# Designing a nanobody against flagellar FliJ

The target is the flagellar protein FliJ from Bacillaceae: MSGRNNFQKLIKIKESEKNQILSDYQTSVSEFEDVAEQLYSFMKKKEDLESTQQQKLKQGLSIYEMRHQQSFISNLEQTIAYYQKLVIKARNKMQFVQDKLLEKNIEVKKYEKIYDNSQKAYLESIHLFESKFMDEISIQQYINRGN

The starting binder is a 126-residue nanobody: QVQLVESGGGLVQAGDSLRLSCAASGRLFSSASFGWFRQALGKEREFVAVITGSDGTTYYTDSVKGRFTISRDNAKNTVYLQMNSLKPEDTAVYYCARLPFFNEETYANKLFYAYWGQGTQVTVSS

Computed backbone of the complex, before any changes:
């Protein structure tokens, strides 16, 4: 069993590790998009409610109605602040996994280059051995004929 | 659910222009970055251009600088690639792709693009 076959198995193991990190990256993208969409939805709800409140103020809203609506808007602001924190965490996780994926991809490329260089050296050594073997056969044939 | 559909490919002669379109569906279009890649027969998919979501900054591979322009229309959820002064070397399947997180070290690397279109063929004859 040659060391080149074992090295190819190592490259496959490293590629498998990279593919796992790629899967983690894709999951982190989905998680970010989910929380970002929820944040957008809550911000849109707040915008719509504020617009409705402005229209009703022109019609003479009671103090109780204004306090109720403002309490609801305040609760929405708390929810928005919570999702803003979730979005930041998800973005940071994406960047962390992206950096890990970049590092692993560089590692795989490095091993692939080492393997390619080793393959070239091996083929050269075979050619040199074959040339030397043919020269030795020719010398032995000459020596045996002279004797 | 993000879907990307390219259109506008075709057969043209060297020196001609084409405009590719990428209709993007799904959420958060305005904040996402989008790139174009191309794949010639027998070659790996290679980076062409990217436009960022944050400020609309653009980056191009060297072989297309000055000839190709990437742009976006957030109202139509569409990304464009204007290709001028086309050369036979530009013959390829062109793919639109979405980059979830822009990074100056990774924007040209297809590994980091999460969503891809089906591609549109551009053929430039001599």
């Amino acid at each position: 069993m040659s060391g080149r076959n074992n090295f190819q198995k190592l490259i496959k193991i490293k590629e498998s590790e990279k593919n796992q990190i790629l899967s983690d990256y894709q999951t982190s993208v989905s998680e970010f998009e989910d929380v970002a969409e929820q944040l957008y939805s809550f911000m849109k709800k707040k915008e719509d409610l504020e617009s409705t409140q402005q229209q009703k103020l022109k019609q003479g809203l009671s103090i109780y109605e204004m306090r109720h609506q403002q309490s609801f808007i305040s609760n929405l602001e708390q929810t928005i602040a919570y999702y803003q924190k979730l979005v930041i965490k998800a973005r940071n996780k994406m960047q962390f996994v992206q950096d890990k994926l970049l590092e692993k991809n560089i590692e795989v490329k490095k091993y692939e280059k080492i393997y390619d260089n080793s393959q070239k050296a091996y083929l050269e050594s075979i050619h040199l051995f074959e040339s030397k073997f043919m020269d030795e056969i020719s010398i032995q044939q000459y020596i045996n004929r002279g004797n | 659910q993000v879907q990307l559909v390219e259109s506008g490919g075709g057969l043209v002669q060297a020196g001609d222009s084409l405009r590719l379109s990428c209709a993007a569906s799904g959420r958060l279009f305005s904040s996402a970055s989008f790139g174009w890649f191309r794949q010639a027969l027998g070659k790996e998919r290679e980076f062409v251009a990217v436009i960022t979501g944050s400020d609309g900054t653009t980056y191009y591979t060297d072989s297309v600088k000055g000839r190709f322009t990437i742009s976006r229309d957030n109202a139509k959820n569409t990304v464009y690639l204007q290709m001028n002064s086309l050369k036979p070397e530009d013959t390829a399947v062109y793919y639109c792709a979405r980059l979830p997180f822009f990074n100056e070290e990774t924007y040209a690397n297809k590994l980091f693009y999460a969503y891809w279109g089906q591609g549109t063929q551009v053929t430039v004859s001599s």

The site is a helical surface of FliJ formed by two stretches, roughly L22 to S41 and R91 to N105. The nanobody's CDR1 meets the first stretch around E37, while its CDR3 spans both, touching acidic E33, hydrophobic V29, M94 and L102, and polar Q98.

Every structure and binding effect described here is a computational prediction, not a measurement. Residues are numbered sequentially along each chain, without an antibody numbering scheme. All mutations are in the binder, and each design is built on and compared with the incumbent, the best design so far.

## 1. R27S, F101G and F112Y

Might R27S, F101G and F112Y together hurt binding?

Yes, binding is predicted to worsen. In CDR1, S27 offers only a hydrogen bond to the target's E37, where arginine makes a salt bridge. In CDR3, G101 gives up the phenylalanine's packing against the target's R91, M94 and Q95. Y112 adds contacts with the target's Y25 and L102, but the binder's T106 and L111 lose some of theirs. Removing two large side chains plausibly costs more than the tyrosine returns. The starting design remains the incumbent.

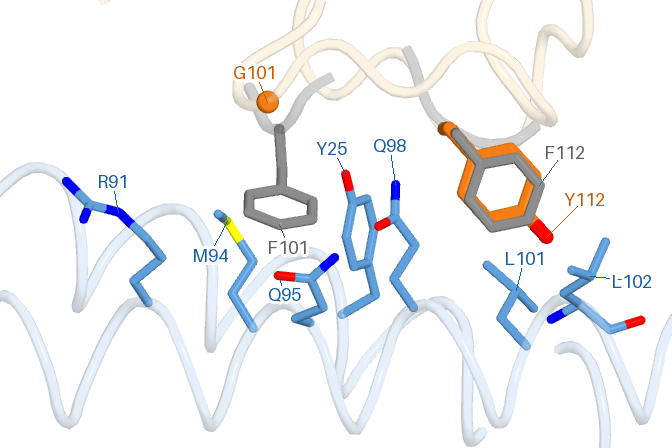
F112Y and F101G near the target's Y25, M94, Q98 and L102, with old side chains gray, new ones orange and target residues blue. These views use one predicted model apiece and draw its polar contacts as dashes; the text goes by what most predictions agree on, which may be fewer bonds.

## 2. L28Y

What is the expected affinity change for the L28Y variant?

A decrease. The CDR1 leucine rests against the target's E33 and A36. Tyrosine leaves E33, lies against A36, E37 and Y40, and hydrogen bonds to the backbone of A36 and Y40. These added contacts do not explain the decline, though the smaller leucine may simply fit better beside E33. Leucine stays.

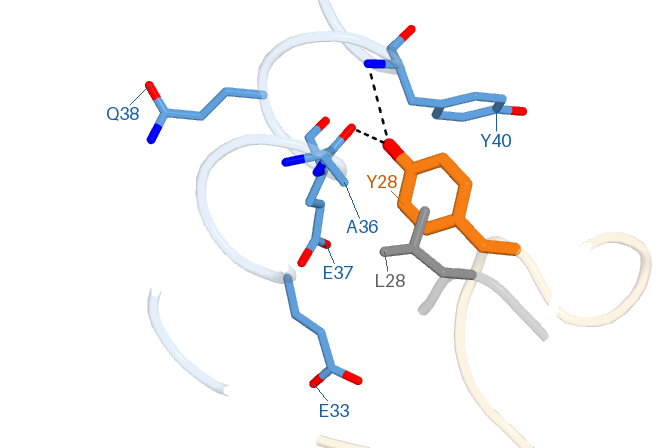
L28Y beside the target's E33, A36, E37 and Y40.

## 3. N103I, L111F and F112Y

Are N103I, L111F and F112Y a good idea or a bad idea for binding?

A bad idea; predicted binding drops sharply. In the incumbent's CDR3, N103 hydrogen bonds to the target's Q98, L111 nestles against its L22, L101 and N105, and F112 covers its Q98, L101 and L102. The variant cannot be placed reliably on FliJ, so there are no new contacts to interpret. Enlarging two neighboring side chains might crowd the loop, but no single mutation can be blamed. None is kept.

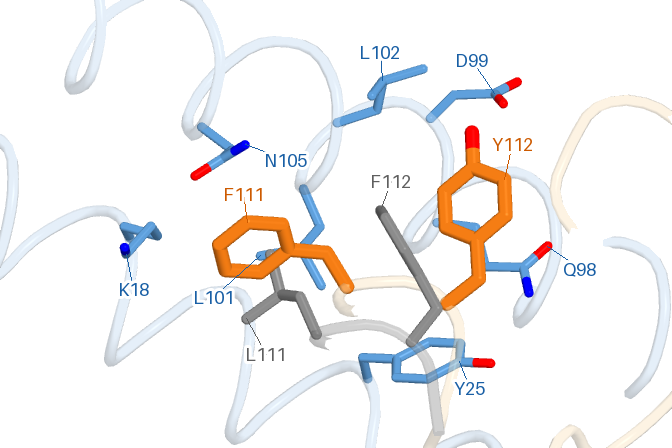
F112Y and L111F with the target's Y25, L101, L102 and N105.

## 4. N103W

What is the verdict on N103W: tighter, looser or the same?

Tighter, by prediction. Asparagine's hydrogen bond to the target's Q98 gives way to a broad indole ring lying across R91, M94, Q95 and Q98. Even the polar members of this patch have carbon-rich stems that a ring can cover, which probably helps. The binder's neighboring F101 loses its hold on Q95 and Q98, while its R27 and E44 gain salt bridges to the target's E33 and K109, respectively. N103W enters the incumbent.

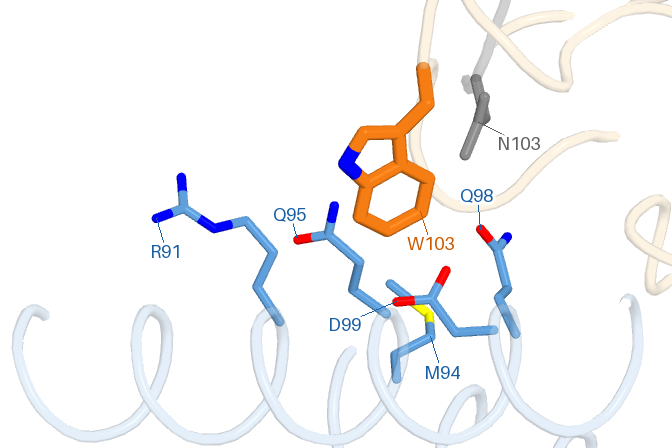
N103W at the target's R91, M94, Q95 and Q98.

## 5. P100F, F101L and F112I

Is there reason to worry about P100F, F101L and F112I?

Yes, the combination is predicted to weaken binding. F100 trades proline's contact with the target's V29 for F32 and E33. The binder's L101 reaches M94, Q95 and Q98 as well as R91. I112 preserves the backbone hydrogen bond to the target's Y25 but covers less than phenylalanine, no longer packing against Y25 or the target's L101. Farther away, the binder's R27 loses salt bridges to E33 and D34. With gains and losses mixed, the cause is unclear. The N103W design stays.

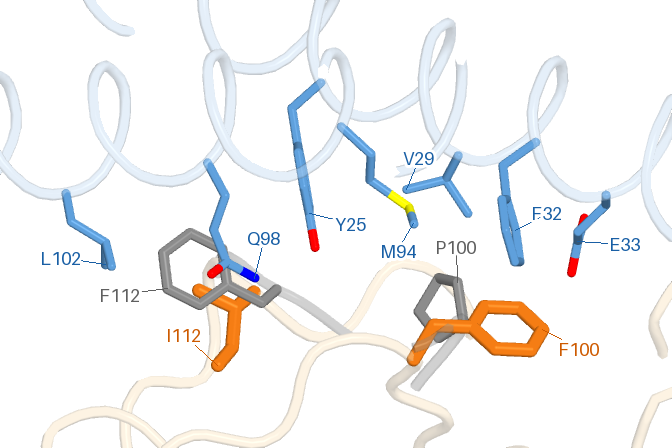
F112I and P100F among the target's Y25, V29, F32, E33 and L102.

## 6. Y115R

How is affinity expected to change with Y115R?

It falls steeply. Near the end of CDR3, tyrosine both packs against and hydrogen bonds to the target's E33. Arginine forms a salt bridge there and a hydrogen bond to S30, which looks chemically suitable. However, the binder's R27 loses its salt bridges to the target's E33 and D34. The arginines may compete for one acidic patch, although the contacts hardly account for so large a drop. The incumbent is unchanged.

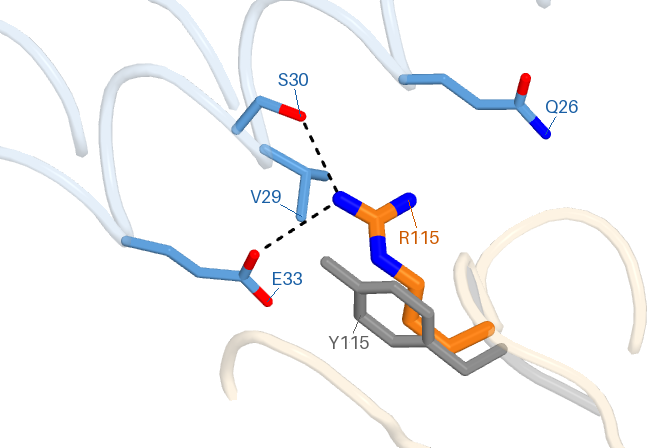
Y115R near the target's Q26, S30 and E33.

## 7. F101L, W103N and Y115R

How about F101L, W103N and Y115R: good or bad for binding?

Good; predicted affinity rises. Restoring asparagine at 103 vacates the target's R91, M94, Q95 and Q98 patch. The binder's L101 covers all of it and makes a backbone hydrogen bond to Q98, whereas the incumbent's F101 packs only against R91. R115 again engages the target's S30 and E33, and the binder's E105 and T106 settle against the target's L102.

R27 loses the same salt bridges as in design 6, so that loss alone cannot explain the earlier drop. The effect of R115 seems to depend on the residues at 101 and 103. This design becomes the incumbent, differing from the start by F101L and Y115R.

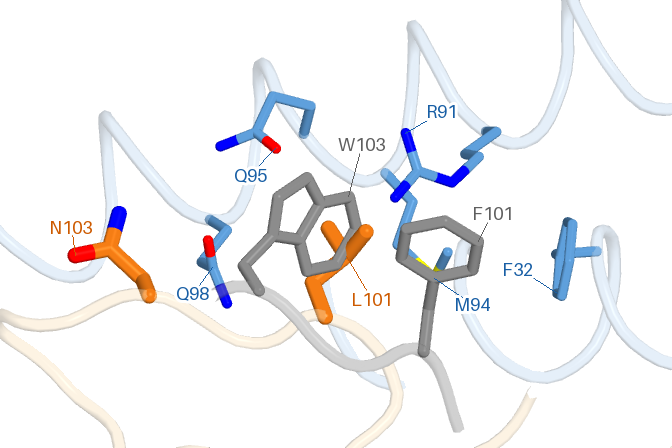
F101L and W103N against the target's R91, M94, Q95 and Q98.

## 8. R98H, P100V and L101S

Do R98H, P100V and L101S make binding tighter, looser or no different?

Much looser, in the model. The mutations replace the binder's R98, which pairs with the target's E33, its P100, which touches V29, and its L101, which covers the patch around M94. No trustworthy bound arrangement emerges. Histidine is shorter than arginine and mostly uncharged, and serine offers little hydrophobic surface, so two anchors may be lost at once. The incumbent stands.

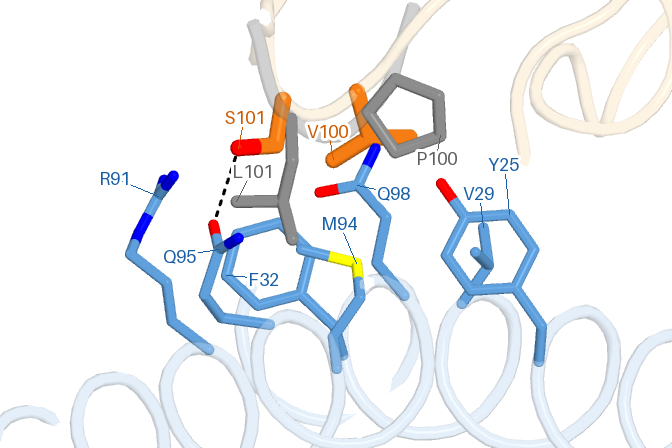
L101S and P100V with the target's V29, R91, M94 and Q98.

## 9. P100F and F112I

Could P100F and F112I spoil binding?

No, they are predicted to enhance it. Where proline touches only the target's V29, F100 contacts V29, F32, E33 and M94, bridging both stretches of the site. I112 keeps the backbone hydrogen bond to Y25 and the packing on Q98 and L102, while releasing the target's L101. The binder's R115 gains a hydrogen bond to the target's Q26, though the binder's L101 loses its own to Q98.

Filling the largely hydrophobic space between the stretches is a plausible benefit, but neither mutation is tested alone. Both also appear in design 5, alongside W103 and Y115, where F100 reaches neither V29 nor M94, so context appears to matter. Both join the incumbent.

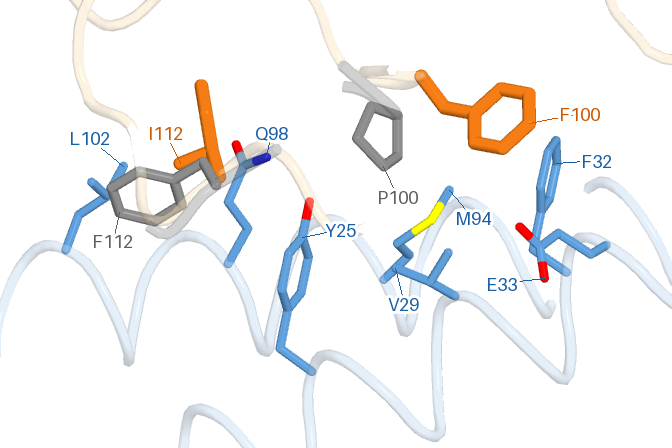
F112I and P100F beside the target's Y25, V29, F32, M94 and L102.

## 10. R98W and L111K

What affinity change is expected from R98W with L111K?

A large decrease. W98 forfeits arginine's salt bridge to the target's E33 and finds no stable contact in return. K111 replaces a leucine resting on the target's N105 and brings a positive charge close to the target's K18. Losing an attraction while adding a likely repulsion fits the result. Neither mutation is retained.

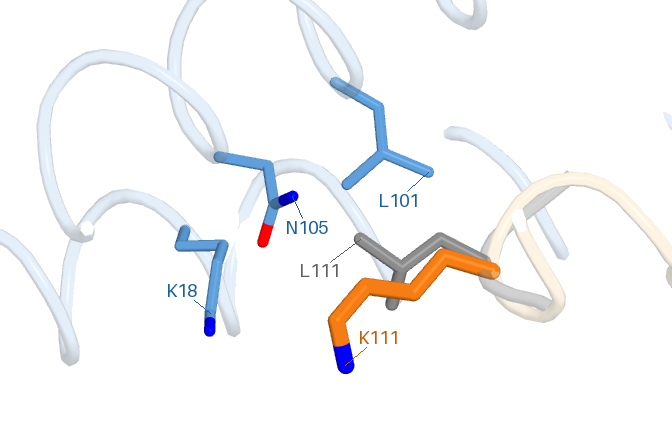
L111K near the target's K18, L101 and N105.

## 11. L111F, I112F and R115Y

Is combining L111F, I112F and R115Y a good move or a bad one?

A bad one; computed binding is far weaker. The nanobody also docks differently. Position 111 moves from the target's N105 to Q84, V87 and I88. Position 112 leaves Y25, Q98 and L102 for A36, L39, Y40 and M43, and Y115 touches M94 in place of arginine's polar network around E33. Two of these mutations restore starting residues, so the trouble may lie in L111F, also present in design 3, or in the combination. The incumbent holds.

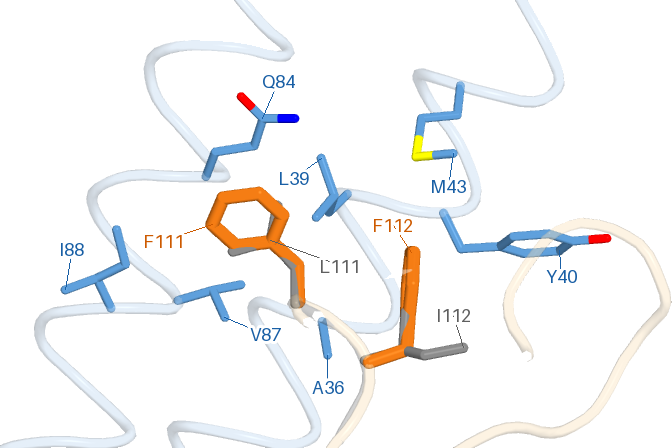
L111F and I112F near the target's A36, Y40, V87 and I88, with the old binder laid onto the new pose.

## 12. L28Y and R115F

With L28Y and R115F, is binding tighter, looser or the same?

It is predicted to be far looser. Y28 again leaves the target's E33, this time hydrogen bonding to the backbone of A36 and E37. F115 lies against V29 and E33 but cannot reproduce arginine's salt bridge or its hydrogen bonds to Q26 and S30. The binder's F100 also loses touch with the target's M94. Since L28Y is unfavorable alone in design 2, both mutations may contribute. Neither carries forward.

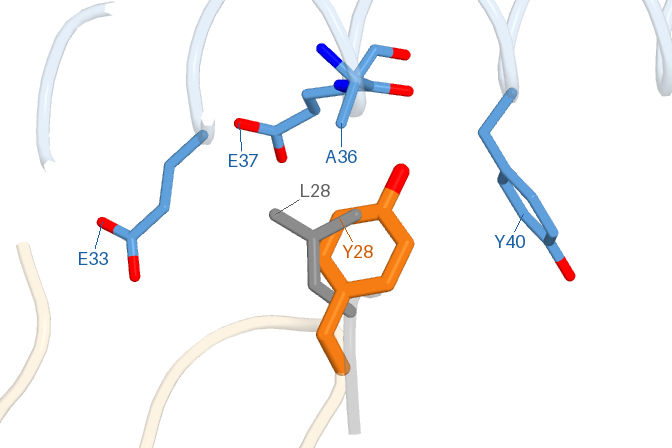
L28Y with the target's E33, A36, E37 and Y40.

## 13. R27K, T106P and I112G

Are R27K, T106P and I112G a threat to binding?

Yes, a large loss is predicted. K27 keeps arginine's contact with the target's Y40 but lets go of E37. P106 loses threonine's contact with L102, and G112 only grazes Y25 and Q98. The binder's R98 also loses its salt bridge to the target's E33. Proline restricts a backbone and glycine loosens it, so CDR3 may be changing shape as well as shedding contacts. The incumbent remains.

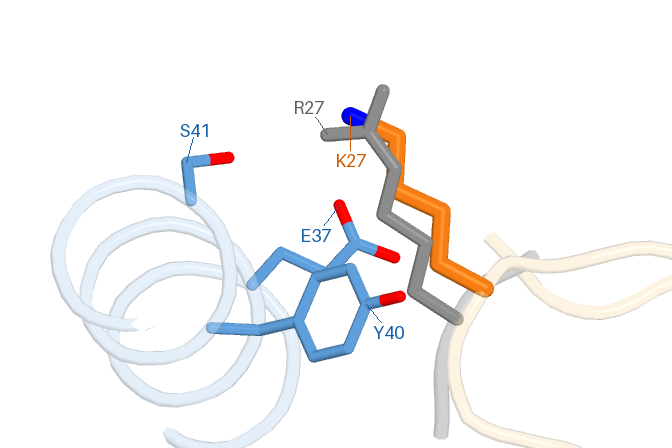
R27K beside the target's E37, Y40 and S41.

## 14. R27A, R98N and N109L

What should happen to affinity with R27A, R98N and N109L?

It is expected to fall a long way. In the incumbent, R27 lies against the target's E37 and Y40, R98 pairs with E33, and N109 in CDR3 touches L102. The variant's placement is too uncertain to yield contacts. Removing two positive charges opposite an acidic surface is a reasonable suspect, though N109L cannot be cleared. None is adopted.

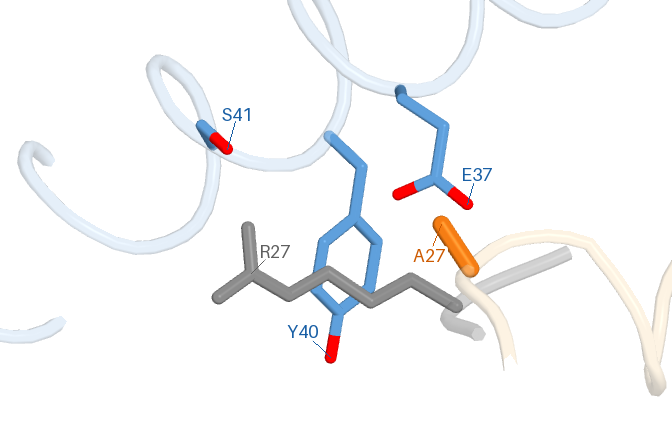
R27A near the target's E37, Y40 and S41, with the variant laid onto the earlier design's pose.

## 15. R27N

Is R27N good or bad for binding?

Neither, really; predicted binding holds about steady. Asparagine preserves the backbone hydrogen bond to the target's E37 and the contact with Y40, and adds another hydrogen bond to E37. The binder's F100 loses contact with the target's V29 and M94, possibly offsetting that gain. A positive charge at 27 appears dispensable in this background. The incumbent keeps its arginine.

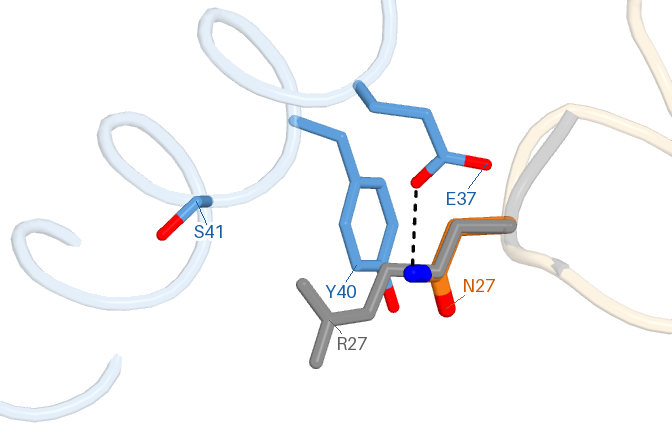
R27N at the target's E37, Y40 and S41.

## What FliJ wants from a binder

Design 9 is the best overall, with P100F, F101L, F112I and Y115R, all in CDR3. Its interface is modelled with confidence, and it is predicted to bind far better than the start.

Its sequence is: QVQLVESGGGLVQAGDSLRLSCAASGRLFSSASFGWFRQALGKEREFVAVITGSDGTTYYTDSVKGRFTISRDNAKNTVYLQMNSLKPEDTAVYYCARLFLFNEETYANKLIYARWGQGTQVTVSS

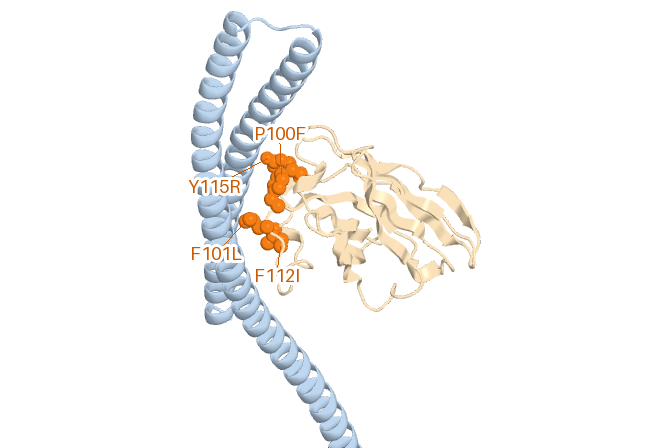
The whole final complex, with the target pale blue, the binder pale orange and the side chains that differ from the start as orange spheres.

The predictions favor positive charge facing the target's E33, supplied by the binder's R98 and R115. Every design that replaces R98 fares far worse, though each carries other mutations too. They also favor hydrophobic coverage: F100 across the target's V29, F32 and M94, the binder's L101 over the R91 to Q98 patch, and I112 against Q98 and L102, with its backbone bonded to Y25. These choices succeed as a set alongside N103, while W103 is an improvement only in the starting background and is absent from the best combination.

At the edges, the predictions favor leucine at binder positions 28 and 111, and accept arginine or asparagine at 27. They argue against tyrosine at 28 and, less directly, against phenylalanine at 111, positive charge near the target's K18, and shrinking binder positions 101 or 112 to very small residues. Extra contacts alone do not assure better predicted binding, so each side chain is best judged together with the rest of its loop.